The patch this nanobody covered, on a Suppressor of fused domain protein from Hymenobacter, combined a glutamate-rich helix with neighboring loops bearing aromatic and other hydrophobic side chains.

The target: MNAYQQALLAHYAHQWGIQPTALATQRPSAHPVPATFQVLEFAPTPARTMWTYATCGMSLPNMPQQLELHLFSSQQSPELVDLLTAVAHYHQTAHALGVDHTVNFGVPWLPDSACSCGLVSLPYLDGPSLEQMPYQAQQVQCLWLIPITPTERDFKVAHGVEALEELFEQTGIDYVNPTRPSVV

The starting nanobody: QVQLQESGGGLVQAGGSLRLSCAASGNISFAFRVGWYRQAPGKEREFVAGIRYRGYTKYADSVKGRFTISRDNAKNTVYLQMNSLKPEDTAVYYCAVKFWNSRALGRESDYWGQGTQVTVSS

In silico complex, binder last:
Amino acid sequence: MNAYQQALLAHYAHQWGIQPTALATQRPSAHPVPATFQVLEFAPTPARTMWTYATCGMSLPNMPQQLELHLFSSQQSPELVDLLTAVAHYHQTAHALGVDHTVNFGVPWLPDSACSCGLVSLPYLDGPSLEQMPYQAQQVQCLWLIPITPTERDFKVAHGVEALEELFEQTGIDYVNPTRPSVV
Amino acid sequence: QVQLQESGGGLVQAGGSLRLSCAASGNISFAFRVGWYRQAPGKEREFVAGIRYRGYTKYADSVKGRFTISRDNAKNTVYLQMNSLKPEDTAVYYCAVKFWNSRALGRESDYWGQGTQVTVSS
């Protein structure tokens, strides 16, 4: 790990109160990413009964915004490592991602899930102390990838993210379960 | 943990104005909604005004055009400016904060203040 990645790991561990279960080993992937890129896995704790997966080195050094993504899961799943690796590749090579952007994976997050898209969201569950990591002369932004259905993505495009967030609150969606029902 | 303290209530004549404040002990800038609710004697608590993280405001129809919600993130404080007050606005006014939540987090998502009395005389 380089100095940036060590700082980012310390940031995650401080915020989430646990060290990663193991530093992600480089995995063969259909999506080329730099050899330094990793996905970190954080096991559930009594205070946080969910698995957390977070990118470590998602943005290239020359990109104007240093973005990292995390997601939550009720299950330990190597598919989520592959998913974040694909999103990192897309971010680096196709379209730089930012808050309120959506990603279409073309496949479900997990088997039997209606969620085949993701919403890049502010990390409302953890707050600004996670979101904002100062590093040298720049601000690293740690954002939350929320599982959404294609219908929810289309609703967001048509009506805006605020309208979708209102529906999420009204229905009380299970943010860590991509097999949840769609709200639209 | 977030603790909420309302202030600015009191007795005012009809047509008058009051400004309520809600000071929070913790960071509420990322809350899904910060809002004001009120409860008159013998009635259920009702929504008055709310402000979303993104700055969008919502008002009950009964207060639209008379009340304005705002916030000062540097002071961790939310305000309710109440103009053209009517006797039917008489109630205990509560500040409430709603955070995003998940069943996987072992914390409360809703926090309430103790309330401040507003009395509008005719």

Every structure here was computed, and every effect on binding was a model's prediction, not a measurement. Residues are numbered sequentially along each chain, without an antibody scheme. Each round mutated the best binder so far, the incumbent.

Round one tried F30I/Y56R. The binder's F30, in CDR1, had rested on the target's Y124, G127 and P128, and its Y56, in CDR2, on the target's E162. After these mutations, predicted affinity was about the same, and the incumbent stayed. The smaller I30 kept only G127. R56 formed a salt bridge with E162 while the binder's R52 lost its own, so the added charge may simply have traded one pairing for another.

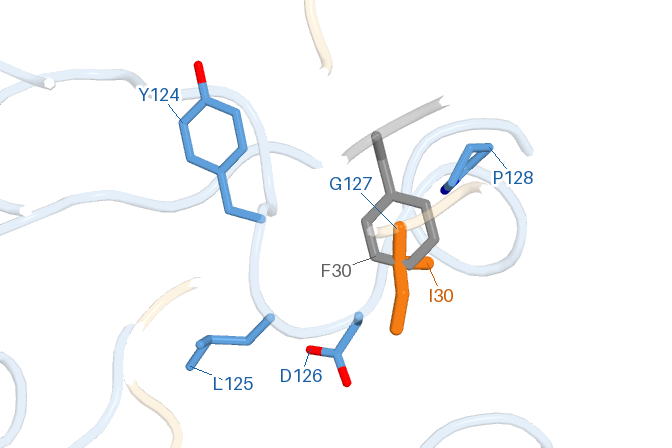
F30I beside the target's Y124, G127 and P128, with the old side chain gray, the new one orange and the target blue. Throughout, dashed lines are the polar contacts of just the one model drawn; the text counts only contacts that most of the models share.

Round two tried R33P/R52S. The binder's R33, in CDR1, had formed a salt bridge with the target's E166, and R52 with E162, E165 and E166. Predicted binding went down sharply, and the model found no reliable pose. Removing both positive charges facing the acidic helix was a plausible cause, though proline could also have distorted CDR1.

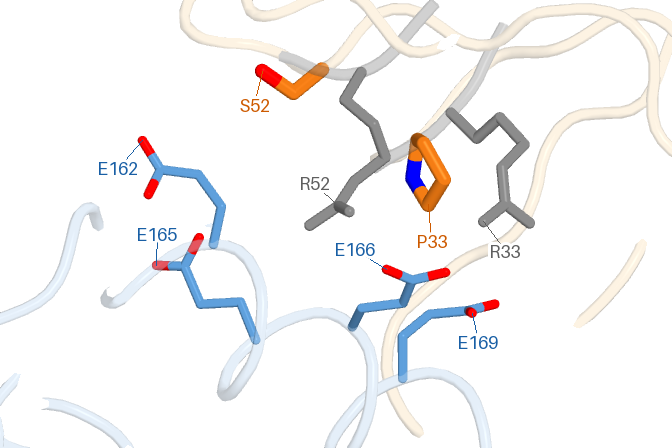
R33P/R52S with the target's E162, E165, E166 and E169.

In round three came Y53R/K98S/N101G/S102G. The binder's Y53, in CDR2, had packed against the target's L122 and Y124. In CDR3, K98 had paired with the target's E169, while N101 and S102 grazed its loops. The predicted affinity trailed the incumbent's. R53 reached the target's E131 but left L122, S98 lost the salt bridge, and G101 made a backbone hydrogen bond to the target's Y175. The new bonds apparently did not repay the losses.

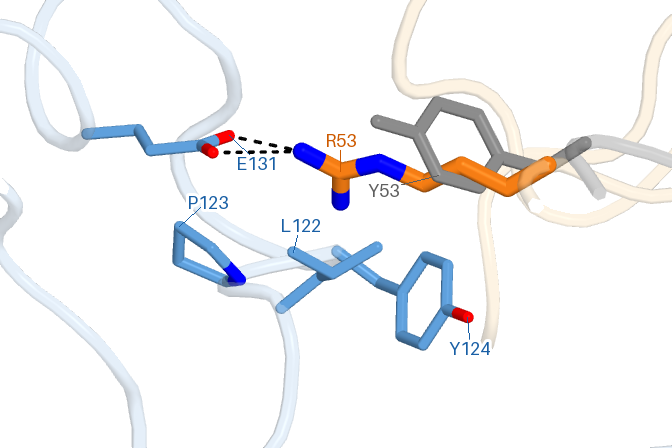
Y53R with the target's L122, P123, Y124 and E131.

Round four, Y53H/R107Y, changed that tyrosine again, along with a CDR3 arginine that had hydrogen-bonded to the backbone of the target's L125. Judged against the incumbent, the predicted hold was far looser. With no trustworthy structure to inspect, the blame could not be divided.

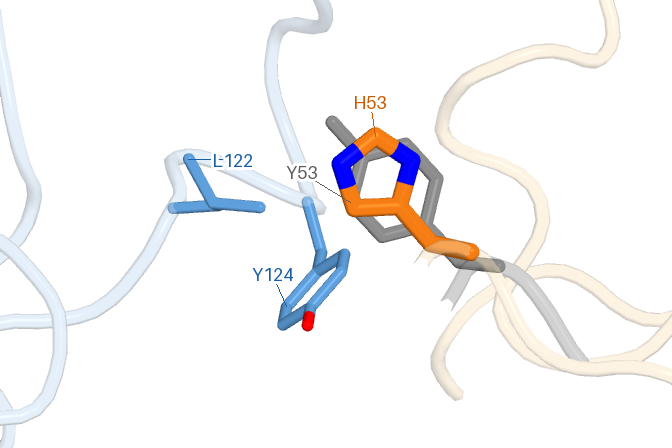
Y53H next to the target's L122 and Y124.

Round five combined N27T/F32N/G106L/R107S. The binder's F32 had lain across the target's E165, E166 and E169. Its N27 and G106 had only brushed the target's P128 and A47, and R107 had held the L125 backbone. Carrying these mutations, the modelled complex appeared much less stable, and its pose was uncertain. Losing the ring against the helix may have mattered, as may losing R107 again.

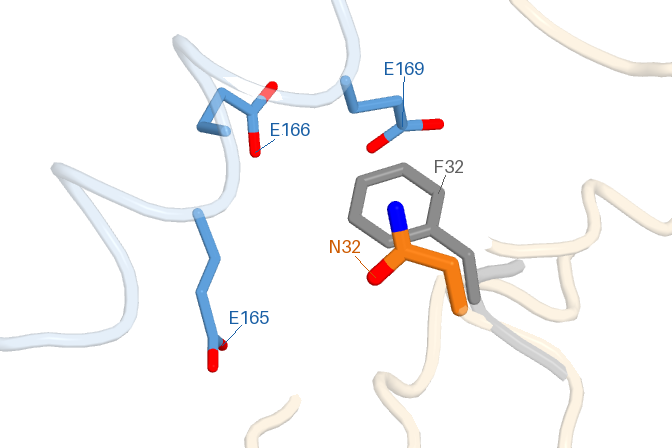
F32N facing the target's E165, E166 and E169.

Round six, N27F/Y56K/K98P/S102G, changed the binder's partners for the target's E162 and E169, plus light contacts with P128 and L125. The variant was predicted to engage the target far less strongly than the incumbent, with no dependable pose. Proline removed the charge at 98 and might also have strained the base of CDR3.

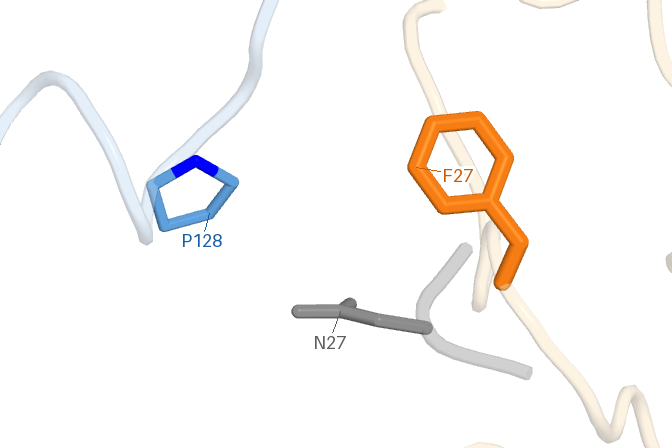
N27F near the target's P128, overlaid on the earlier design's pose.

Round seven tried F30S/K98N/W100F/S102N. The binder's W100, in CDR3, had packed against the target's Y124, E165, F168 and Y175, while F30, K98 and S102 met P128, E169 and L125. After the swap, predicted affinity was much lower, and the model could not place the binder convincingly. Shedding aromatic surface and a salt bridge together may have been too much.

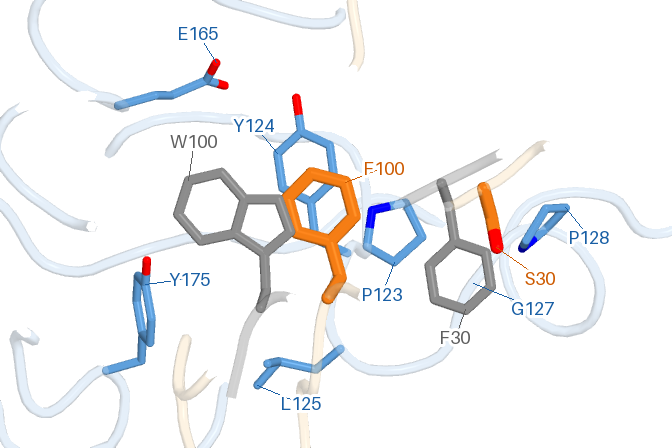
F30S/W100F overlaid on the earlier pose, near the target's Y124, P128, E165 and Y175.

Round eight, R33E/Y53A, reversed a binder charge paired with the target's E166 and removed the ring on L122 and Y124. Predicted binding stayed roughly put, so the incumbent remained. E33 made no lasting contact and K98 lost E169, but A53 still touched Y124. The binder's F30 picked up L122 and its N27 settled on P128, perhaps compensating. Neither R33 nor Y53 seemed indispensable here.

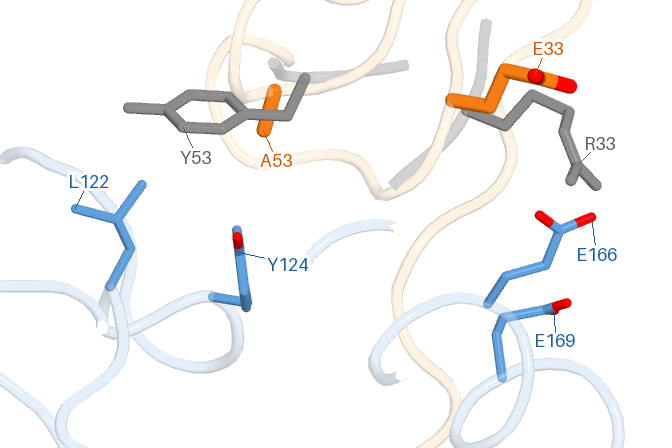
R33E/Y53A with the target's L122, Y124, E166 and E169.

Round nine was R52K/L105F. The binder's R52 had spanned the acidic helix, and L105, in CDR3, had nestled against the target's R48, M50 and L125. The predicted affinity fell short of the incumbent's. F105 kept the same partners, but K52 paired only with E166. Arginine's broad guanidinium group probably served clustered carboxylates better than lysine's compact tip.

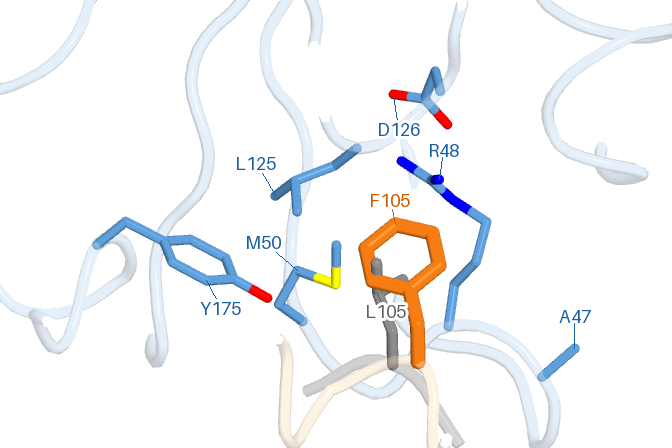
L105F among the target's R48, M50 and L125.

Round ten tried N27Y/Y56S, at binder residues that had skimmed the target's P128 and packed on its E162. Judged against the incumbent, the predicted hold was firmer, and this variant took over. Y27 found no stable partner, whereas S56 hydrogen-bonded to E162 and the binder's R54 packed against that glutamate too. A small hydroxyl may have suited this crowded spot, though Y56S was never tested alone.

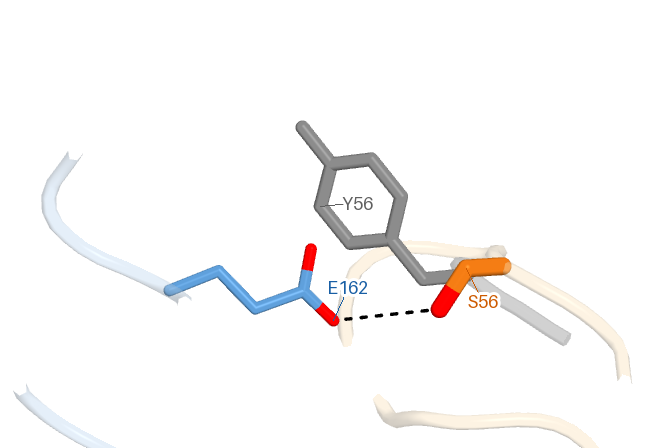
Y56S beside the target's E162.

Round eleven brought R54N/K98Y/S102M/A104V. The binder's R54 had formed salt bridges with the target's D100 and E165 and a hydrogen bond with Y124. K98 had paired with E169, S102 had grazed L125, and A104 had touched M50 while hydrogen-bonding to T49 through its backbone. The modelled complex appeared far less stable than the incumbent, with no credible pose. Every variant replacing K98 had now lost ground, though always with other mutations aboard.

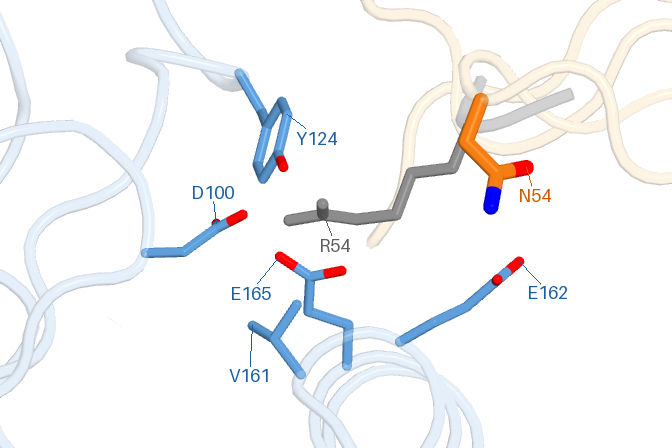
R54N overlaid on the earlier pose, with the target's D100, Y124, E162 and E165.

Round twelve, Y27W/S29P, altered CDR1, where Y27 had no regular partner and S29 just reached the target's P128. The variant was predicted to engage about as strongly as the incumbent, which stayed. Neither new residue held a contact, suggesting that this edge contributed little.

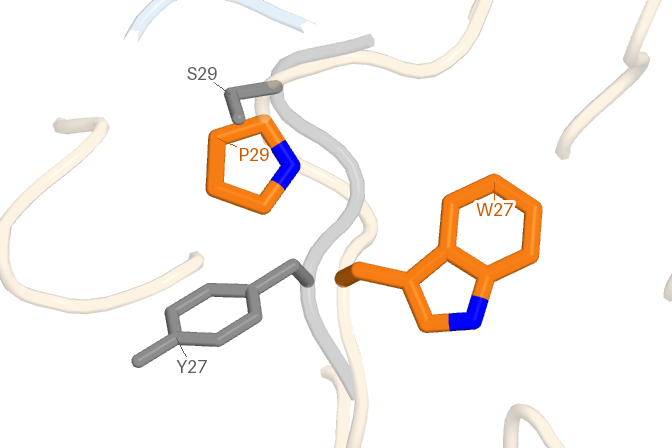
Y27W/S29P, with the old binder laid onto the new pose and no target residue near enough to draw.

Round thirteen tried Y27N/W100T/S102A/A104Y. In the incumbent, Y27 had stood free, W100 had packed on the target's Y124, L125 and E169, S102 had brushed L125, and A104 had sat at T49 and M50. After these mutations, predicted affinity was higher, and all were carried forward, restoring N27. T100 kept tryptophan's partners and added the target's Y175. Y104 preserved the T49 bonds, reached the target's V176 and hydrogen-bonded to its D174, while the binder's R103 gained a bond to the target's G172 backbone. CDR3 seemed to fit the loops more fully, though no single mutation could claim the credit.

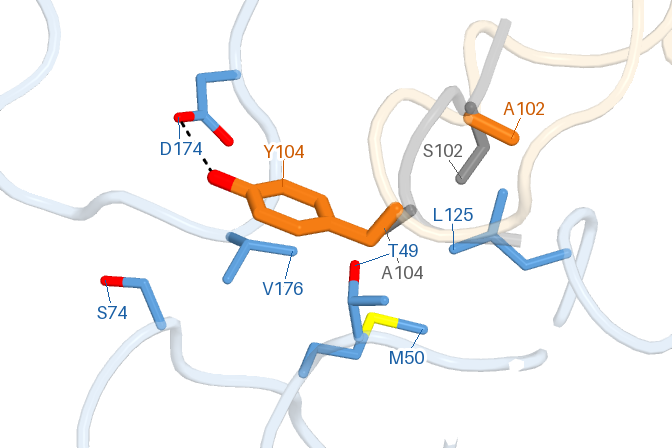
A104Y/S102A with the target's T49, M50, L125, D174 and V176.

Round fourteen was F30Y/R54G. The binder's F30 had rested on the target's G127, while R54 had paired with D100, E162 and E165 and touched L122 and Y124. Predicted binding dropped steeply, and no reliable pose emerged to show why.

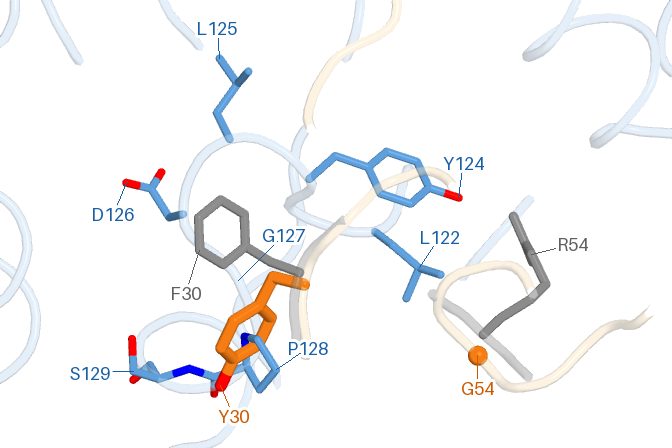
F30Y/R54G overlaid on the earlier pose, near the target's L122, Y124, G127 and P128.

Round fifteen tried R54G/N101G, removing the same arginine and a CDR3 asparagine that had hydrogen-bonded with the target's E169 and I173. The predicted affinity exceeded the incumbent's, and both mutations were kept. The glycines hardly touched the target, but the binder's Y53 gained a bond to the G127 backbone, F30 regained P128, and T100 reached the target's W144. Extra room or flexibility may have let these neighbors settle. R54's salt bridges were evidently dispensable here, so round fourteen's loss probably involved F30Y or the absence of N101G.

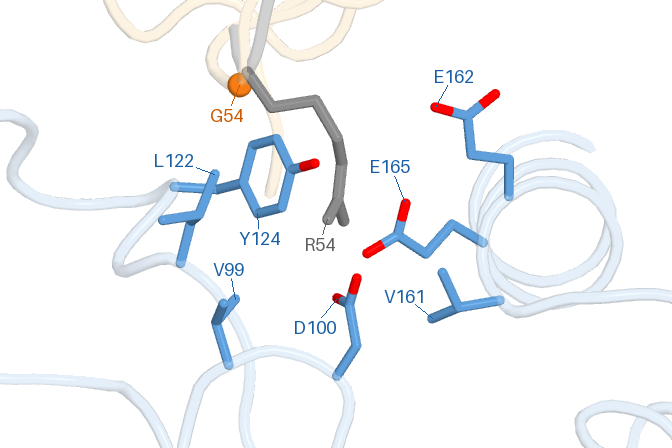
R54G with the target's D100, L122, Y124, E162 and E165.

Round sixteen tried Y53L/Y104W. The binder's Y53 now lay along the target's L122, P123, Y124, G127 and P128, hydrogen-bonding to G127 and E131. Y104 had packed on M50, Y175 and V176 and hydrogen-bonded to D174 and the Y175 backbone. Judged against the incumbent, the predicted hold was far looser. L53 kept only Y124. W104 retained its packing and T49 bonds but lost the hydrogen bonds to D174 and Y175. The tyrosine hydroxyls had probably mattered, with Y53 more engaged than when alanine was tolerated there.

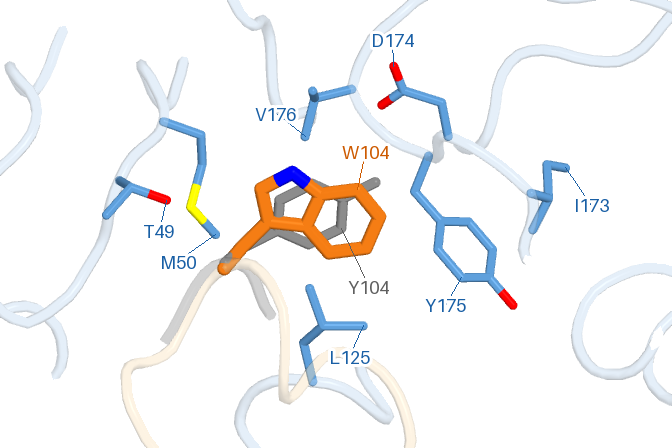
Y104W with the target's T49, M50, D174, Y175 and V176.

The best design was therefore round fifteen's, carrying R54G/Y56S/W100T/N101G/S102A/A104Y. It had a confidently modelled interface and was predicted to bind far better than the start.

Its sequence: QVQLQESGGGLVQAGGSLRLSCAASGNISFAFRVGWYRQAPGKEREFVAGIRYGGSTKYADSVKGRFTISRDNAKNTVYLQMNSLKPEDTAVYYCAVKFTGARYLGRESDYWGQGTQVTVSS

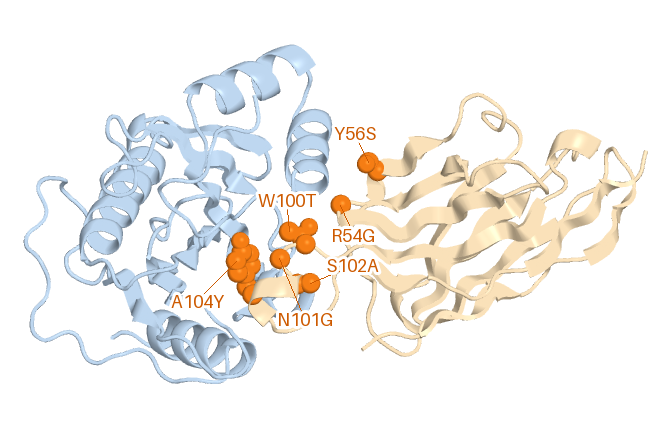
The whole final complex, with the target pale blue, the binder pale orange and the changed side chains as orange spheres.

Against the target's acidic helix, from E162 to E169, the predictions favored a binder with arginine at 52, phenylalanine at 32, lysine at 98 and a small hydroxyl at 56. More positive charge was not automatically better, since the arginines at 33 and 54 could each be spared in some combinations. Along the target's loop from L122 to P128, they favored phenylalanine at 30 and tyrosine at 53. In CDR3, they favored a compact threonine at 100 followed by glycine, leucine at 105, and a tyrosine at 104 that bonded to the target's T49 through its backbone and to D174 through its side chain.

The changes to avoid, on evidence drawn entirely from combined mutations, were replacing the binder's R52, K98 or R107, putting polar groups at 30 or 32, and trading the well-seated tyrosines at 53 and 104 for side chains without a hydroxyl.